Designing a minibinder against a YCII-related domain-containing protein

The target was a YCII-related domain-containing protein from Actinomycetota.

Target sequence: MEFLCYHRDRPGSFRLRAEMIEEHWSYMDRFAAELIARGPTLADDLDTPTGSIHIADLPGPAAARAFAFDEPTYQAGVYRDVLVRRWRNVLGRTMWQFPGDPEAGRRFLVLGLAEAGDPAGAADPEPSAPDADMIAYGPLLSDDGTAWLGTAAILAAEDARAARAVLTADRYADVEVHNWDFGGRPE

Starting binder sequence: MKKFGFPFMTKEELRQLVKSFFDVYDLIEEAIENGDIDDDEDFEELLEMLEELYPELIKYIKRW

All structures and effects described here were predicted by computer and judged at the binding interface, not measured.

1. The first mutant carried K62L. In helix 2 of the binder, K62 lay against target D47, formed a salt bridge with it and hydrogen-bonded to the backbone of target L46. The edit was computed to be strongly unfavorable, and the starting design remained the parent sequence. The mutant could not be placed reliably on the target. Leucine offers neither a charge nor a side-chain hydrogen bond, and this acidic loop probably needed them.

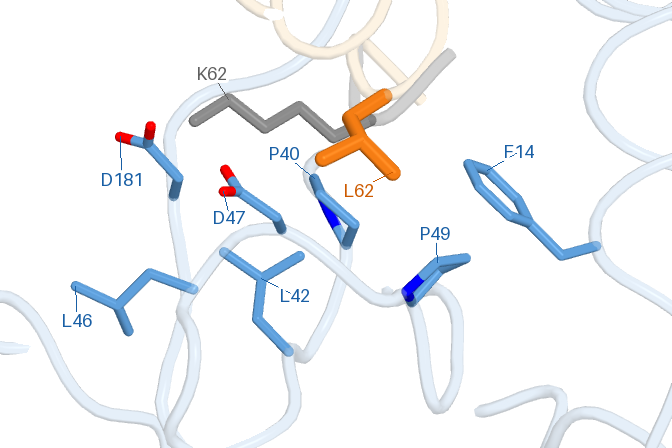
K62L is shown with the old side chain in gray, the new one in orange and target residues, including L46, D47 and D181, in blue. In every panel, a dashed line is a polar contact in that particular model; a bond that most other predictions lack is treated as absent in the text.

2. Next came D26W/I61L/W64Y. Binder D26 paired with target R15, and I61 touched target F14 and A18. W64 sat among target R17, I21, H24, P40 and T73, hydrogen-bonding to S52 and Y79. This combination was computed to be unfavorable and was dropped. W26 only grazed target R15, L61 traded target F14 for I21, and Y64 kept its backbone hydrogen bonds but lost target P40, S52 and Y79. A less well-filled pocket may have contributed, though no edit was isolated.

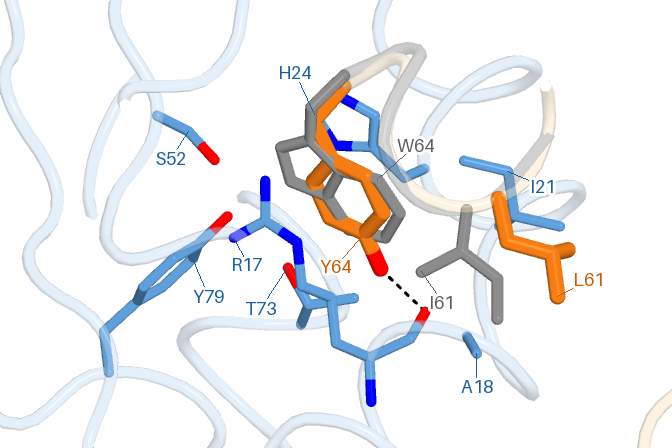
W64Y and I61L are shown with target R17, A18, I21, H24, S52, T73 and Y79.

3. In F4Y/F6K/E56H, the binder's old F6 rested on target P186, F4 brushed it and E56 had no lasting contact. The result was computed to be unfavorable, so the parent sequence stood. None of the new residues engaged the target, and binder L14 and Y60 lost contact with target W25. Looser packing there was a possible cause, but it could not be traced to one edit.

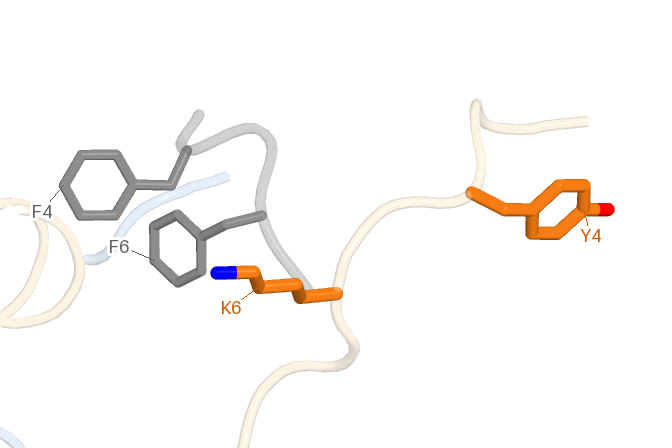
F4Y and F6K are shown with the old binder laid onto the new pose and no target residue near enough to draw.

4. L50A shortened a residue in binder helix 2 that made no steady contact with the target. It was computed to be favorable, and this mutant became the parent sequence. A50 also stayed off the target, but binder L57 now reached target F14, I61 reached target I21, and K3 hydrogen-bonded to the backbone of target F98. The benefit was presumably indirect, with the smaller side chain letting the helix settle differently.

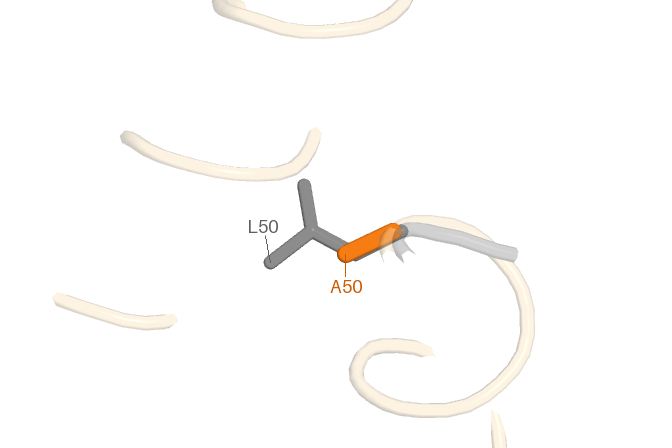
L50A is shown with no target residue near enough to draw.

5. K3R/G5L/R63E altered both ends of the binder. K3 touched target F98 and P102, G5 skimmed target P186 and E187, and R63 lay against target G184 and P186, with hydrogen bonds to W25 and G184. Computed to be strongly unfavorable, the mutant was discarded. The binder shifted, R3 and L5 made little or no contact, and E63 kept the backbone's hydrogen bonds but not the side chain's. Glutamate cannot donate a bond to a backbone carbonyl as arginine does, which may explain part of the loss.

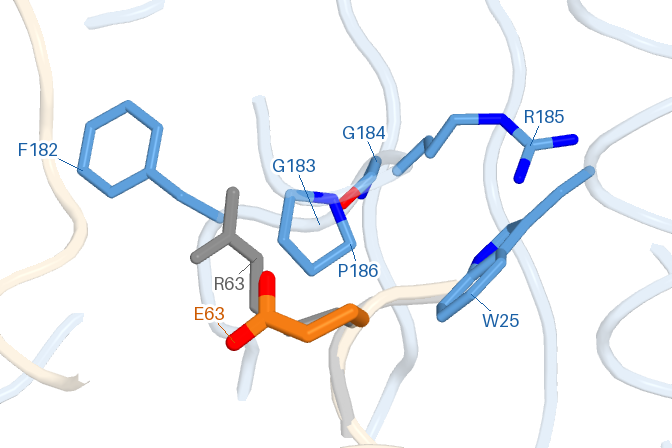
R63E is shown with target W25 and the loop from F182 to P186.

6. The next mutant was K2E/P7K/Y60M. Binder K2 and P7 had no regular target partners, while Y60 leaned on target W25 and P186. Together the edits were computed to be favorable, and all three joined L50A in the parent sequence. M60 held on to target P186, while E2 and K7 only grazed the target's C-terminal tail. Binder L14, L57 and I61 gained contacts with target E22, A18 and R17, respectively, suggesting a closer fit along the target helix, though no single edit could be credited.

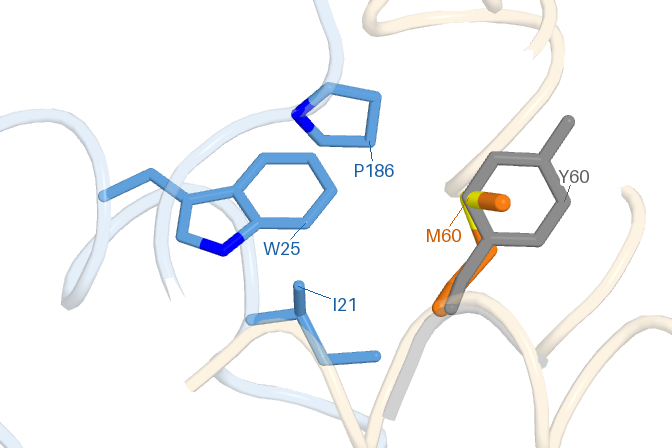
Y60M is shown with target I21, W25 and P186.

7. F8V replaced a binder loop residue that scarcely reached target E187. Its effect was computed to be about neutral, and the parent sequence was kept. V8 settled against target E187, while binder F4 lost target W96 and F182. These peripheral changes either offset each other or mattered little.

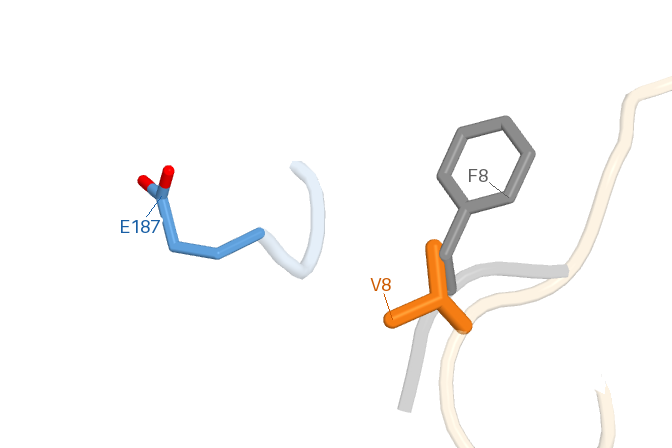
F8V is shown with target E187.

8. In F4Y/F8V/E33V, binder F4 had nestled among target W96, P102 and F182, F8 had brushed target E187, and E33 had no steady partner. The mutant was computed to be level with the parent sequence and was not adopted. V8 met target E187, but Y4 and V33 made no lasting contact. The packing of F4 therefore seemed dispensable.

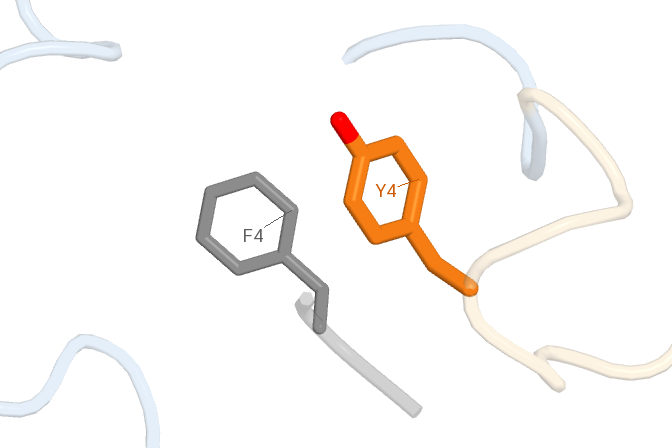
F4Y is shown with the old binder laid onto the new pose and no target residue close enough to include.

9. K7D/E51K/M60R changed three charges on the binder. K7 had skimmed target P186 and E187, E51 had stayed off the target, and M60 had rested on target P186. The set was computed to be unfavorable and was left behind. D7 and K51 had no steady contacts, R60 only grazed target I21 and W25, and binder K62 lost a salt bridge to target D181. That loss, or an added acid near target E187, might have contributed.

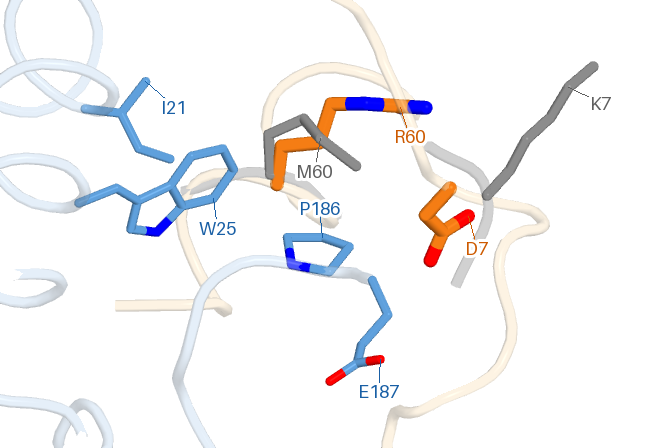
M60R and K7D are shown with target I21, W25, P186 and E187.

10. Of the binder residues replaced in F8V/I37N/E48K, only F8 reached the target, lightly, at E187. Essentially no change was computed, and the parent sequence stayed. V8 again lay against target E187, while N37 and K48 remained out of contact, probably explaining why they were tolerated.

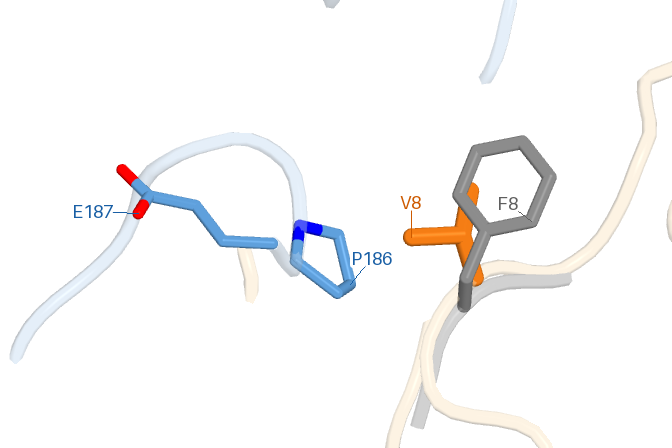
F8V is shown with target P186 and E187.

11. F4L/V18R/L57M involved both binder helices. V18 had covered target A18 and E19, L57 target F14 and A18, and F4 the target's W96 patch. These edits were computed to be strongly unfavorable and were not kept. R18 formed a salt bridge with target E23 and a hydrogen bond to the backbone of target E19, but L4 disengaged and M57 kept only target A18. Binder F22 also lost target F14, and I61 lost target I21. The new polar bonds apparently could not make up for disturbed hydrophobic packing.

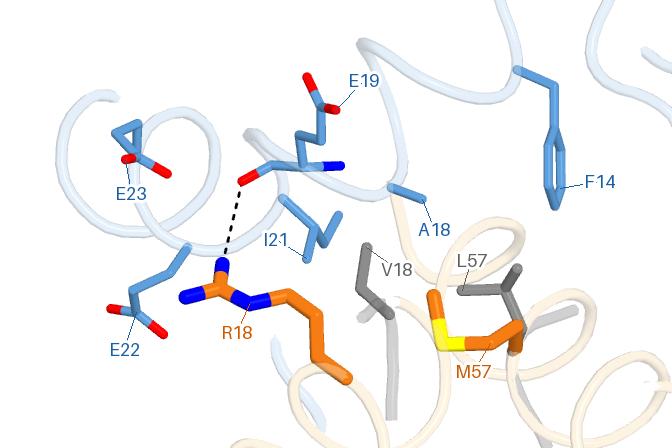
V18R and L57M are shown with target F14, A18, E19, I21, E22 and E23.

12. With F6K/F8V/M60R, the binder gave up two residues resting on target P186, F6 and M60, along with F8 near target E187. The outcome was computed to be roughly neutral, leaving the parent sequence in place. K6 had no steady contact, V8 met target E187, and R60 lay against target W25. Arginine's long side chain could apparently pack there, so M60R alone was an unlikely explanation for mutant 9.

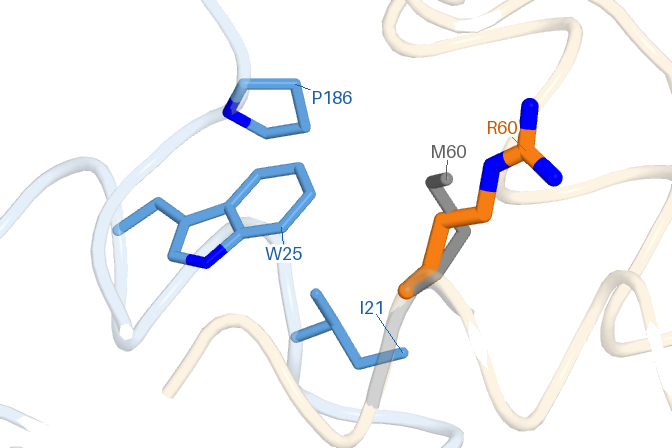
M60R is shown with target I21, W25 and P186.

13. Then came F4Y/K62F/R63Y. In the parent sequence, K62 formed salt bridges with target D47 and D181, R63 engaged target W25, G184 and P186, and F4 sat on the target's W96 patch. The mutant was computed to be highly unfavorable and was rejected. No dependable binding arrangement emerged. As with K62L, removing the lysine's charge was a plausible cause, although R63Y could also have contributed.

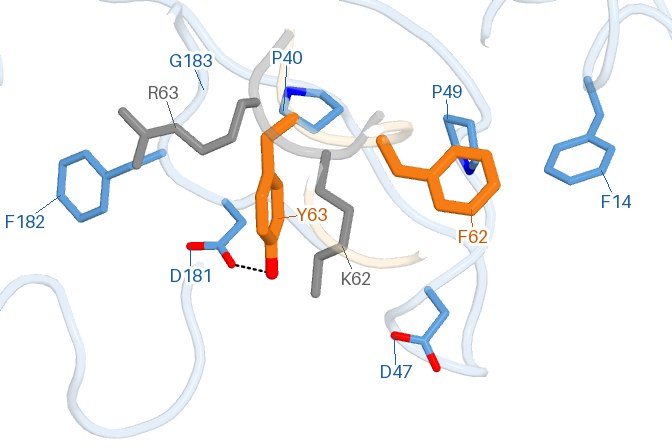
K62F and R63Y are shown with target residues including D47, P49, D181, F182 and G183.

14. L14R/D26N/L57V changed three binder residues facing the target helix. L14 had touched target I21, E22 and W25, D26 had paired with target R15, and L57 had covered target F14 and A18. A strongly unfavorable effect was computed, and the parent sequence was retained. R14 paired with target E22 and still touched W25, but came near the like charge of target R185. N26 made a hydrogen bond in place of the salt bridge, and V57 hardly reached its partners. Repulsion, weaker charge pairing and thinner packing may all have counted.

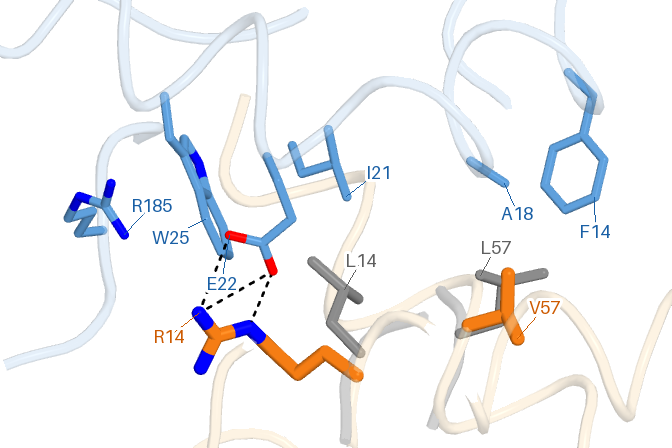
L14R and L57V are shown with target F14, A18, I21, E22, W25 and R185.

15. In F4V/V18I/D26P, binder F4 had met the target's W96 patch, V18 target A18 and E19, and D26 target R15. This mutant was computed to be strongly unfavorable and was set aside. I18 kept the same partners, but V4 and P26 had none, the binder shifted, and its L14 came away from target I21, E22 and W25. Proline removed the salt bridge and may have distorted helix 1, though the bulkier I18 could not be ruled out.

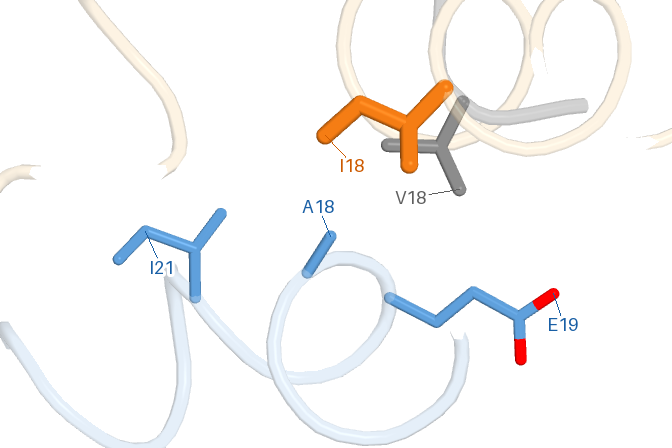
V18I is shown with target A18, E19 and I21.

16. E51K reversed a charge in binder helix 2, at a position without steady target contact. It was computed to be about neutral and was not carried forward. K51 found no partner either, and binder F4 left its patch at no evident cost. Together with mutant 12, this pointed to K7D, or to the combination of edits, as the likelier problem in mutant 9.

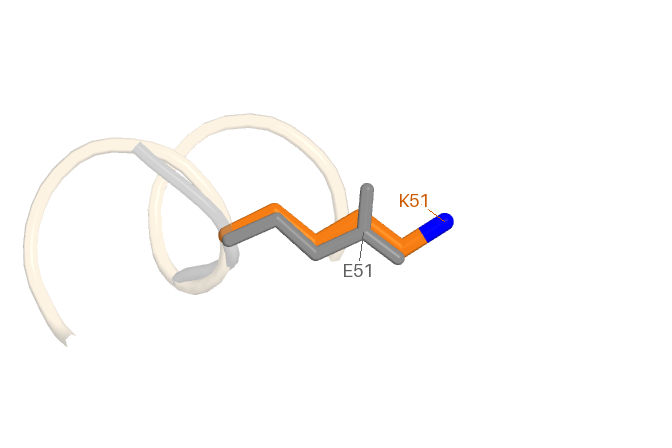
E51K is shown with no target residue close enough to draw.

17. E29M replaced a glutamate in binder helix 1 that had no lasting contact with the target. The edit was computed to make little difference, and the parent sequence stood. M29 likewise stayed off the target, the probable reason for this tolerance, and binder F4 again lost its contacts.

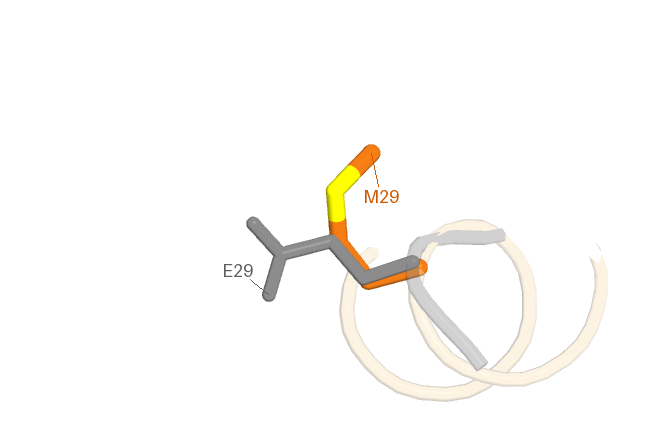
E29M is shown with no target residue near enough to include.

The best design overall was mutant 6, which carried K2E/P7K/L50A/Y60M relative to the start. It was computed to be far more favorable than the starting design, and its interface was predicted with confidence.

Final binder sequence: MEKFGFKFMTKEELRQLVKSFFDVYDLIEEAIENGDIDDDEDFEELLEMAEELYPELIKMIKRW

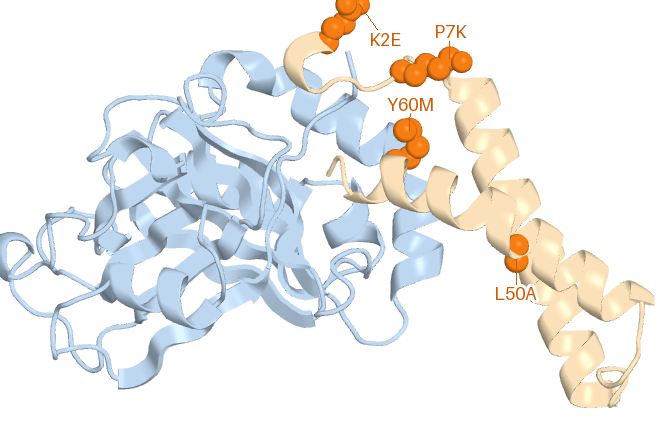
The whole final complex is shown with the target in pale blue, the binder in pale orange and the side chains that differ from the start as orange spheres.

For this target, the predictions favored a binder anchored by its C-terminal end. That meant a positively charged K62 between target D47 and D181, an R63 able to donate a hydrogen bond to the backbone of target G184, and a large aromatic W64 in the pocket around target H24, P40, S52 and Y79. Every mutant that altered these residues fared worse, though only K62 was tested alone.

They also favored hydrophobic side chains at binder L14, V18, F22, L57, I58 and I61, covering the target helix from F14 to W25, with an acidic D26 opposite target R15. The computed gains accompanied broader packing on this face, first with a small residue at binder position 50 and then with K2E/P7K/Y60M as a group. Binder positions 4, 6, 8, 29, 33, 37, 48, 51 and 60 each accepted a change in at least one setting. The predictions argued against a hydrophobic residue at binder position 62 and, on the evidence of combined edits, against arginine at 14 or 18, a shorter side chain at 57, loss of the acid at 26, and replacement of R63 or W64.